Client: An isoleucine lies on a strand just past an arginine and a glutamate, a hydrophobic side chain amid charges. It belongs to the binding site on my target, the chemotaxis protein CheW from a gammaproteobacterium, and my binder is a nanobody.

Target sequence: MSEIEIEQLDIDDLTLTGEQYLLFNVAADTYAIPVTQIREIIEYTEPTQVPMTPDFVSGIINLRGGAVPVINLACKFEQDQQEITKRTCIIIAEVDGSENKRILGCLVDKVQQVRDIPEEAIEPAPKLGSTIDTRFIKNMAKINERFIIILDINNVLSLEELEIVEMMQENSLDV

Starting nanobody: QVQLQESGGGLVQPGGSLRLSCAASGTTFGLIFMGWYRQAPGKERELVASILSADLTDYAESVEGRFTISRDNVKNTLYLQMNSLKPEDTAMYYCRDLRSQSWGQGTQVTVSS

Co-folded model of the target and the binder:
Amino acid sequence: MSEIEIEQLDIDDLTLTGEQYLLFNVAADTYAIPVTQIREIIEYTEPTQVPMTPDFVSGIINLRGGAVPVINLACKFEQDQQEITKRTCIIIAEVDGSENKRILGCLVDKVQQVRDIPEEAIEPAPKLGSTIDTRFIKNMAKINERFIIILDINNVLSLEELEIVEMMQENSLDV
Amino acid sequence: QVQLQESGGGLVQPGGSLRLSCAASGTTFGLIFMGWYRQAPGKERELVASILSADLTDYAESVEGRFTISRDNVKNTLYLQMNSLKPEDTAMYYCRDLRSQSWGQGTQVTVSS
């Protein structure tokens, strides 16, 4: 009777020690967000620009009949945007809206891969000396001698900026 | 409610081939953010291959050039074609939906002479 209990490890418990992250590049840095926050990844398509929006707003794309605002992460992070290439992607992410979850396109220079990031590789966000605003950073991770910025996608937009994005979606019936 | 069912495992001689299948239900349109993992006895589960979008596939270094991940969106089925199998490929193979973090039950692949 006793030996069965020793061999009965729950595979689900053993496989859930680390969260899955999508790794991607913006300018010179590698970022990650949890895959659970991502709806899909699409090839770059030029967004339709919307007048009177902040510079980091690239515009609106049509995704299966729905209007999706696209933000330029390099611009939001005050980094130089690289040229559009075959590797340029838009990550369609779920973010918290004022009333409901919303989808938001995030323009990135390249998508790399999905990685398990174990808890022992995760470090707190630095208080000083980071290359981007620390409010955007959830954690840091080190994998294979490289530092990865774990992004807090829900904090990338301020409340005021989120209102602009929400109004773009609601007013885009004519796009 | 993503549900995943693997099949196609078995016993094969070194140098042989197998094709694993993963029937999926409850996924979004198009099989994206999917992966194959494996777990050998006494080792941790490892990523073998993933498909993130139409043109974004990735492979573990140990299987690159020998294994191919593919999908059939009509049948809602993910595949892993495994060629030039080695004894080191012996493991339980799992299909995973990375967004829901759902796992299949696994299918055993045994490569032995």

Consultant: That is target I41, numbering each chain sequentially, without an antibody scheme. Every structure and verdict here comes from computation, with no affinity measured. The nanobody starts with F33, L52 and L56 against I41, and L98 against target V114. Each trial is compared with the working design, the best one so far.

Client: What does I32->L do in the nanobody's CDR1?

Consultant: It ranks about level, so I32 stays. The isoleucine rests against target E40. Leucine is equally large but branches differently, and the variant has no reliable pose to show whether that contact survives.

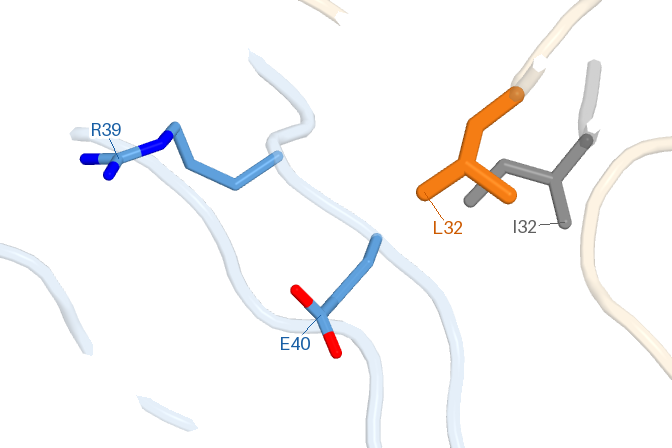
Nanobody I32->L beside target R39 and E40, with the old side chain gray, the new one orange and target residues blue. Here and below, any dashes link polar atoms that lie close in one sampled model; the description keeps to bonds found in a majority of the models.

Client: And L52->A, in CDR2?

Consultant: Predicted affinity is essentially unchanged, and L52 remains. The leucine lies against target I41, Q113 and V114. Alanine has much less hydrophobic surface to offer them, but the variant's placement is uncertain, and the contacts don't explain the tolerance.

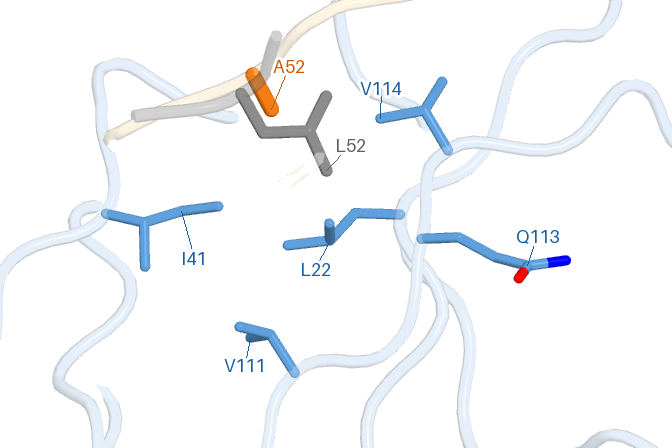
L52->A near target L22, I41, V111, Q113 and V114.

Client: What about R96->T, in CDR3?

Consultant: The predicted effect is positive, and this becomes the working design. Arginine lies against target Q20 and forms a salt bridge with D116, whereas threonine makes no lasting contact with the target. The nanobody shifts and its framework engages: Y37 hydrogen-bonds to D116, R45 forms a salt bridge with it, and L47 settles against V114. The shorter side chain may leave room for this better fit.

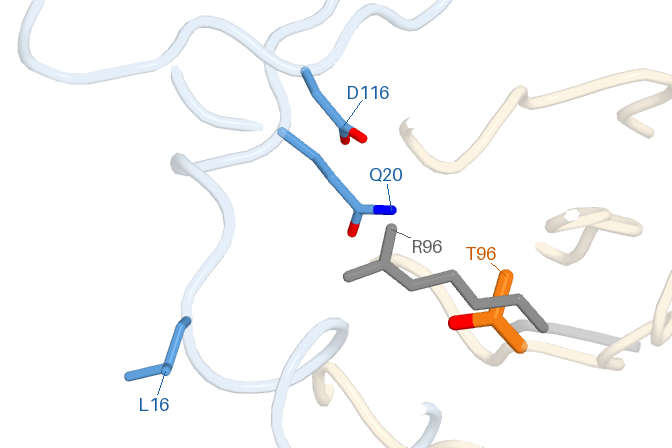
R96->T near target L16, Q20 and D116.

Client: With T96 in place, how does L52->H fare?

Consultant: It ranks far lower and is dropped. Leucine now covers target I41 and V114, while the histidine variant cannot be placed with confidence. A rigid, polar ring is probably a poor match for those aliphatic side chains.

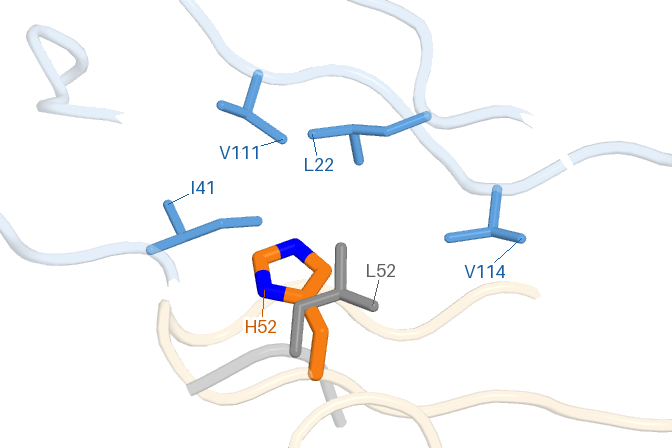
L52->H near target L22, I41, V111 and V114.

Client: What happens with Q101->L, in CDR3?

Consultant: Predicted affinity decreases sharply, so Q101 stays. Its amide hydrogen-bonds to target Q20, which a leucine side chain cannot do. No dependable pose emerges, but losing a polar group here is a plausible cause.

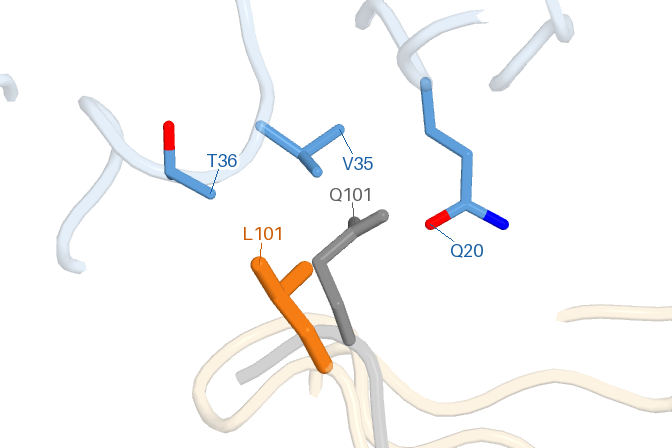
Q101->L near target Q20, V35 and T36, with the variant laid onto the earlier design's pose.

Client: And L56->I, in CDR2?

Consultant: This ranks higher and joins T96 in the working design. Both side chains contact target V111, so the visible differences lie elsewhere. Nanobody S53 gains a hydrogen bond to the I41 backbone, and D55 no longer sits near the like-charged target E43. Nanobody R99 moves its backbone hydrogen bond from target R39 to I38 and gains a salt bridge with E94. Isoleucine branches closer to the main chain, which may seat the loop better.

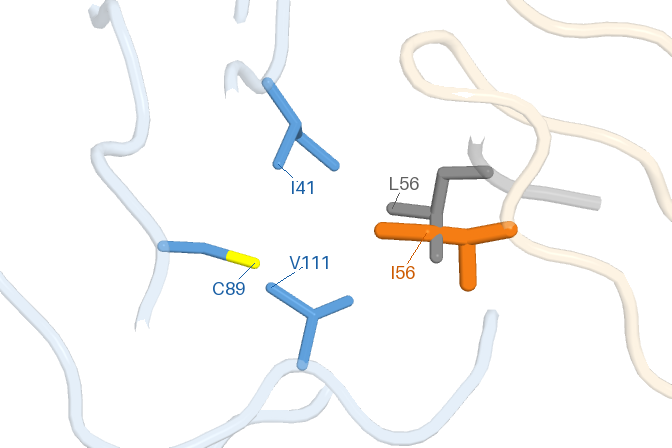
L56->I near target I41, C89 and V111.

Client: How does L98->Q do, in CDR3?

Consultant: The predicted effect is strongly negative, and leucine is retained. L98 rests on target V114, and glutamine still touches that valine while also reaching Q20. But the pose moves, and nanobody Y37 loses its hydrogen bonds to Q20 and D116, along with its packing against D116. A polar amide on this hydrophobic spot seems to unsettle the neighboring framework contacts.

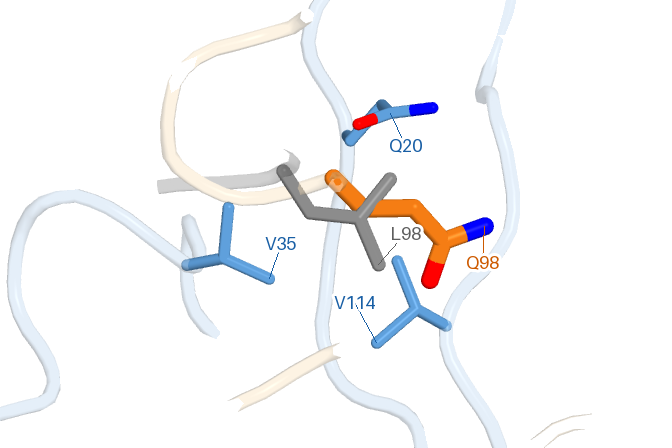
L98->Q near target Q20, V35 and V114.

Client: What does L52->A give now, alongside T96 and I56?

Consultant: This time it ranks much lower, so L52 is kept. Leucine lies across target I41 and V114, and the alanine variant again lacks a trustworthy pose. The same mutation is neutral in the starting nanobody, so the current arrangement may depend more on leucine filling that space. A tolerance seen in one background need not transfer to another.

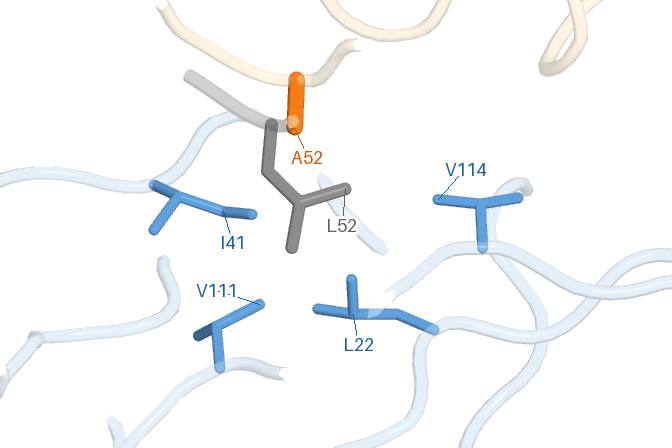
L52->A near target L22, I41, V111 and V114.

Client: What about F33->W, in CDR1?

Consultant: Predicted affinity decreases greatly, and the mutation is discarded. The phenyl ring nestles among target V35, I38, E40 and I41. Tryptophan is also aromatic, but its larger ring system may not fit there. That is an inference, since the variant's position is unresolved.

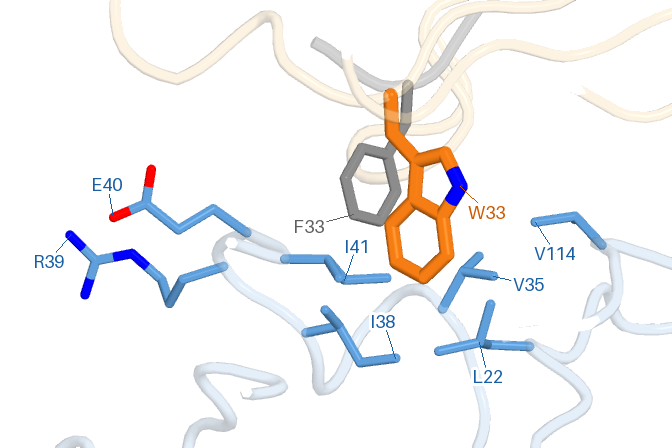
F33->W near target L22, V35, I38, R39, E40, I41 and V114.

Client: And R99->V, in CDR3?

Consultant: It ranks far below the working design and is set aside. Arginine hydrogen-bonds to the backbone of target I38 and pairs with E94, although it also sits near the positive R39. Valine yields no reliable pose. It has neither reach, charge nor a side-chain donor, so it presumably gives up more than it gains by relieving that repulsion.

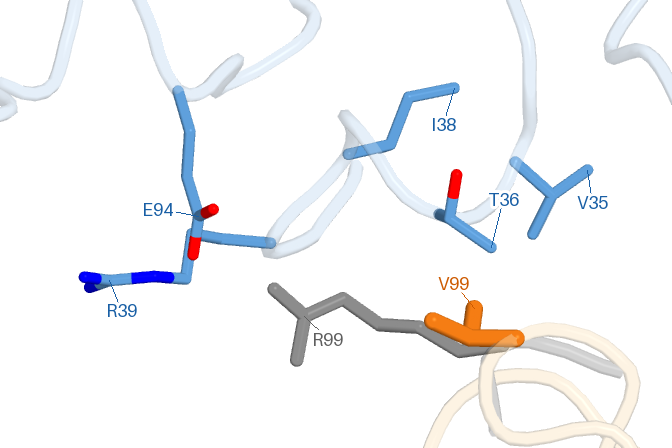
R99->V near target V35, T36, I38, R39 and E94, with the variant laid onto the earlier design's pose.

Client: How about S53->Y, in CDR2?

Consultant: The predicted effect is negative and large, so serine stays. S53 tucks against target E40 and I41 and hydrogen-bonds to the I41 backbone. Tyrosine carries its hydroxyl at the far end of a bulky ring, which probably prevents such a close approach, though the variant's placement is too uncertain to confirm it.

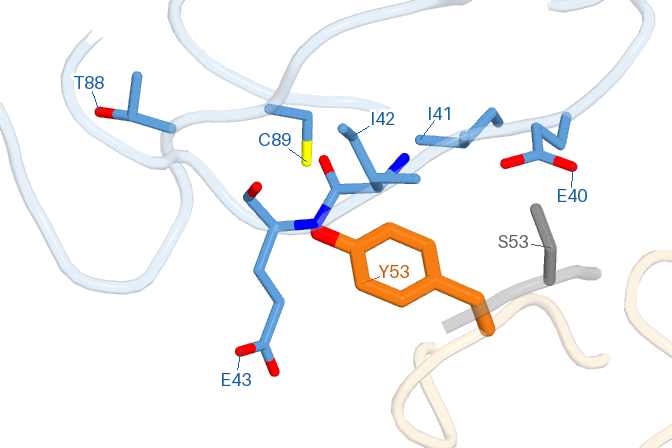
S53->Y near target E40, I41, I42, E43, T88 and C89.

Client: What does R99->W do?

Consultant: Predicted affinity decreases steeply, and R99 remains. The arginine's links to the target's I38 backbone and E94 are at stake again, and tryptophan gives no convincing pose. It has both bulk and a donor, yet fares poorly, as valine does. That suggests a need for flexibility, positive charge or both.

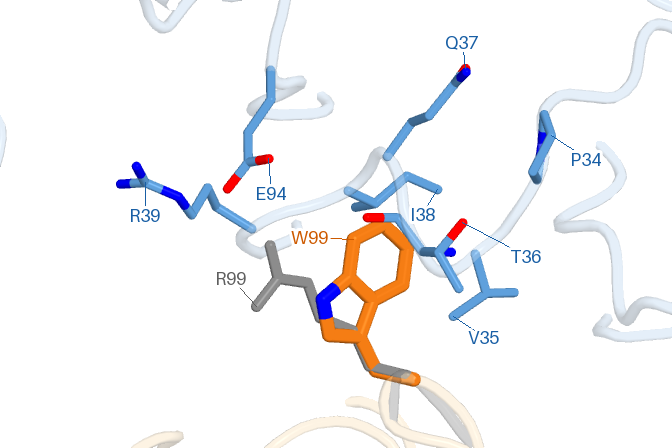
R99->W near target P34, V35, T36, Q37, I38, R39 and E94, with the variant laid onto the earlier design's pose.

Client: And D58->G, in CDR2?

Consultant: Predicted affinity increases, so G58 is carried forward with T96 and I56. Aspartate presses against target Q113, while glycine only grazes it, and the pose shifts. Removing a charged side chain or loosening the backbone may let the nanobody settle better, but the contacts alone don't account for the gain.

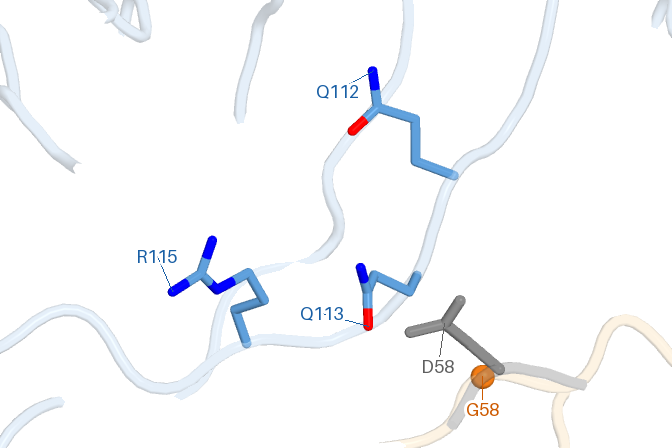
D58->G near target Q112, Q113 and R115.

Client: From there, what about Q101->K?

Consultant: The predicted effect is neutral, and glutamine stays. In the present pose it only brushes target Q20 and T36, whereas lysine forms a salt bridge with E19. Such a pair, if exposed, may earn little because both charges are already well solvated. Lysine is better tolerated than leucine, which fits a preference for polar residues, although the backgrounds differ.

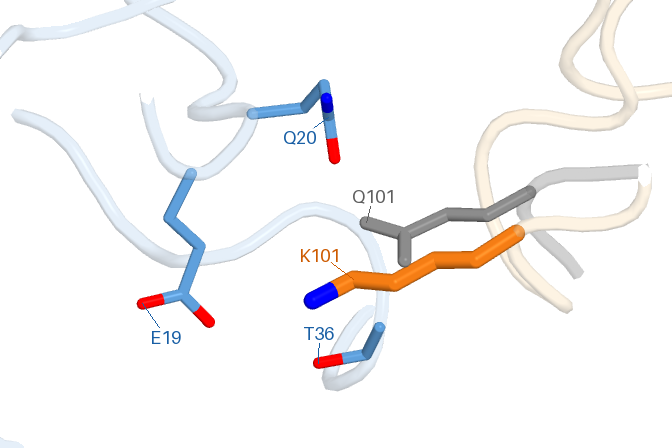
Q101->K near target E19, Q20 and T36.

Client: And R99->K?

Consultant: It ranks about the same, so the working design keeps arginine. R99 now hydrogen-bonds to the backbone of target R39, while lysine bonds to the I38 backbone and lies along V35. Taken with valine and tryptophan, this suggests that a long, flexible, positive donor suits this stretch of backbone.

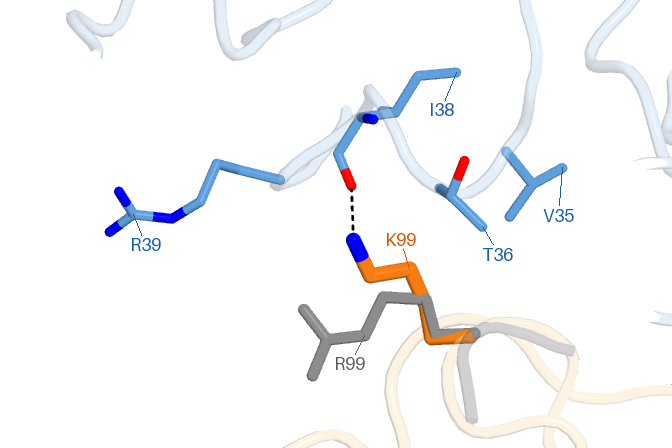
R99->K near target V35, T36, I38 and R39, with the old binder laid onto the new pose.

Client: What happens with I56->P?

Consultant: It ranks much lower and is not adopted. Isoleucine sits against target V111, but proline makes only glancing contact with V111 and Q112, and the nanobody moves. Proline's ring reaches less far than leucine or isoleucine and restricts the backbone, so it probably weakens the packing and may distort CDR2.

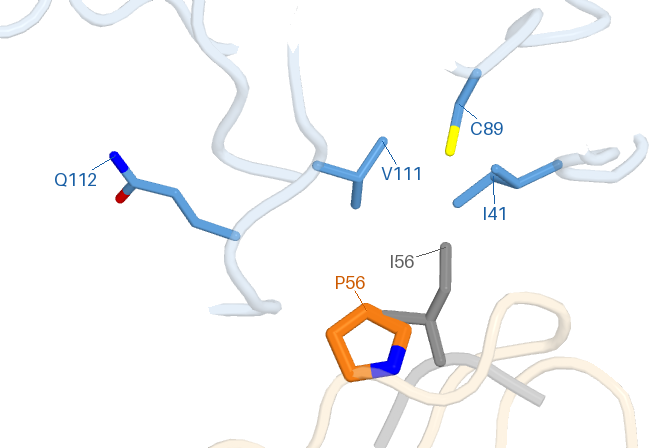
I56->P near target I41, C89, V111 and Q112.

Client: Which design comes out best overall?

Consultant: The one carrying R96->T, L56->I and D58->G. It ranks far higher than the start, though its predicted interface is only moderately confident.

Final nanobody: QVQLQESGGGLVQPGGSLRLSCAASGTTFGLIFMGWYRQAPGKERELVASILSADITGYAESVEGRFTISRDNVKNTLYLQMNSLKPEDTAMYYCTDLRSQSWGQGTQVTVSS

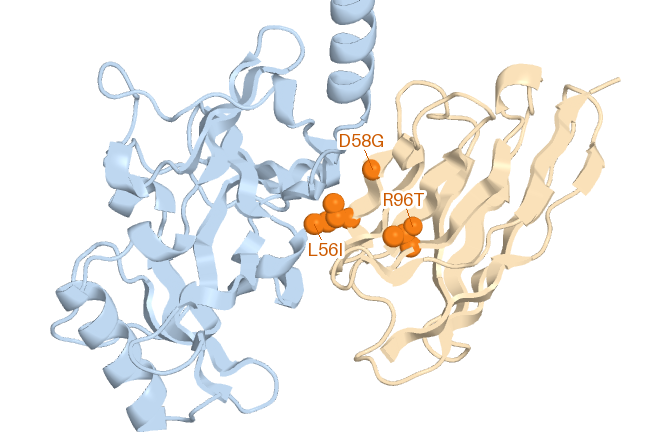
The whole final complex, with the target pale blue, the nanobody pale orange and side chains that differ from the start as orange spheres.

Client: So what does this target want from a binder?

Consultant: The predictions favor closely fitted hydrophobic side chains over the target's V35, I38, I41, V111 and V114. On the nanobody, that means phenylalanine at 33, leucines at 52 and 98, isoleucine at 56, and framework L47 against V114.

Around that patch, they favor small S53 bonding to the target's I41 backbone, arginine or lysine at 99 reaching the backbone of I38 or R39, and Y37 bonding to Q20 and D116. Position 101 appears to prefer a polar residue. Threonine at 96 and glycine at 58 do better than the larger, charged originals despite touching the target less.

They disfavor extra bulk at 33 or 53, histidine at 52, glutamine at 98, proline at 56, leucine at 101, and valine or tryptophan at 99. Alanine at 52 is also one to avoid once T96 and I56 are in place.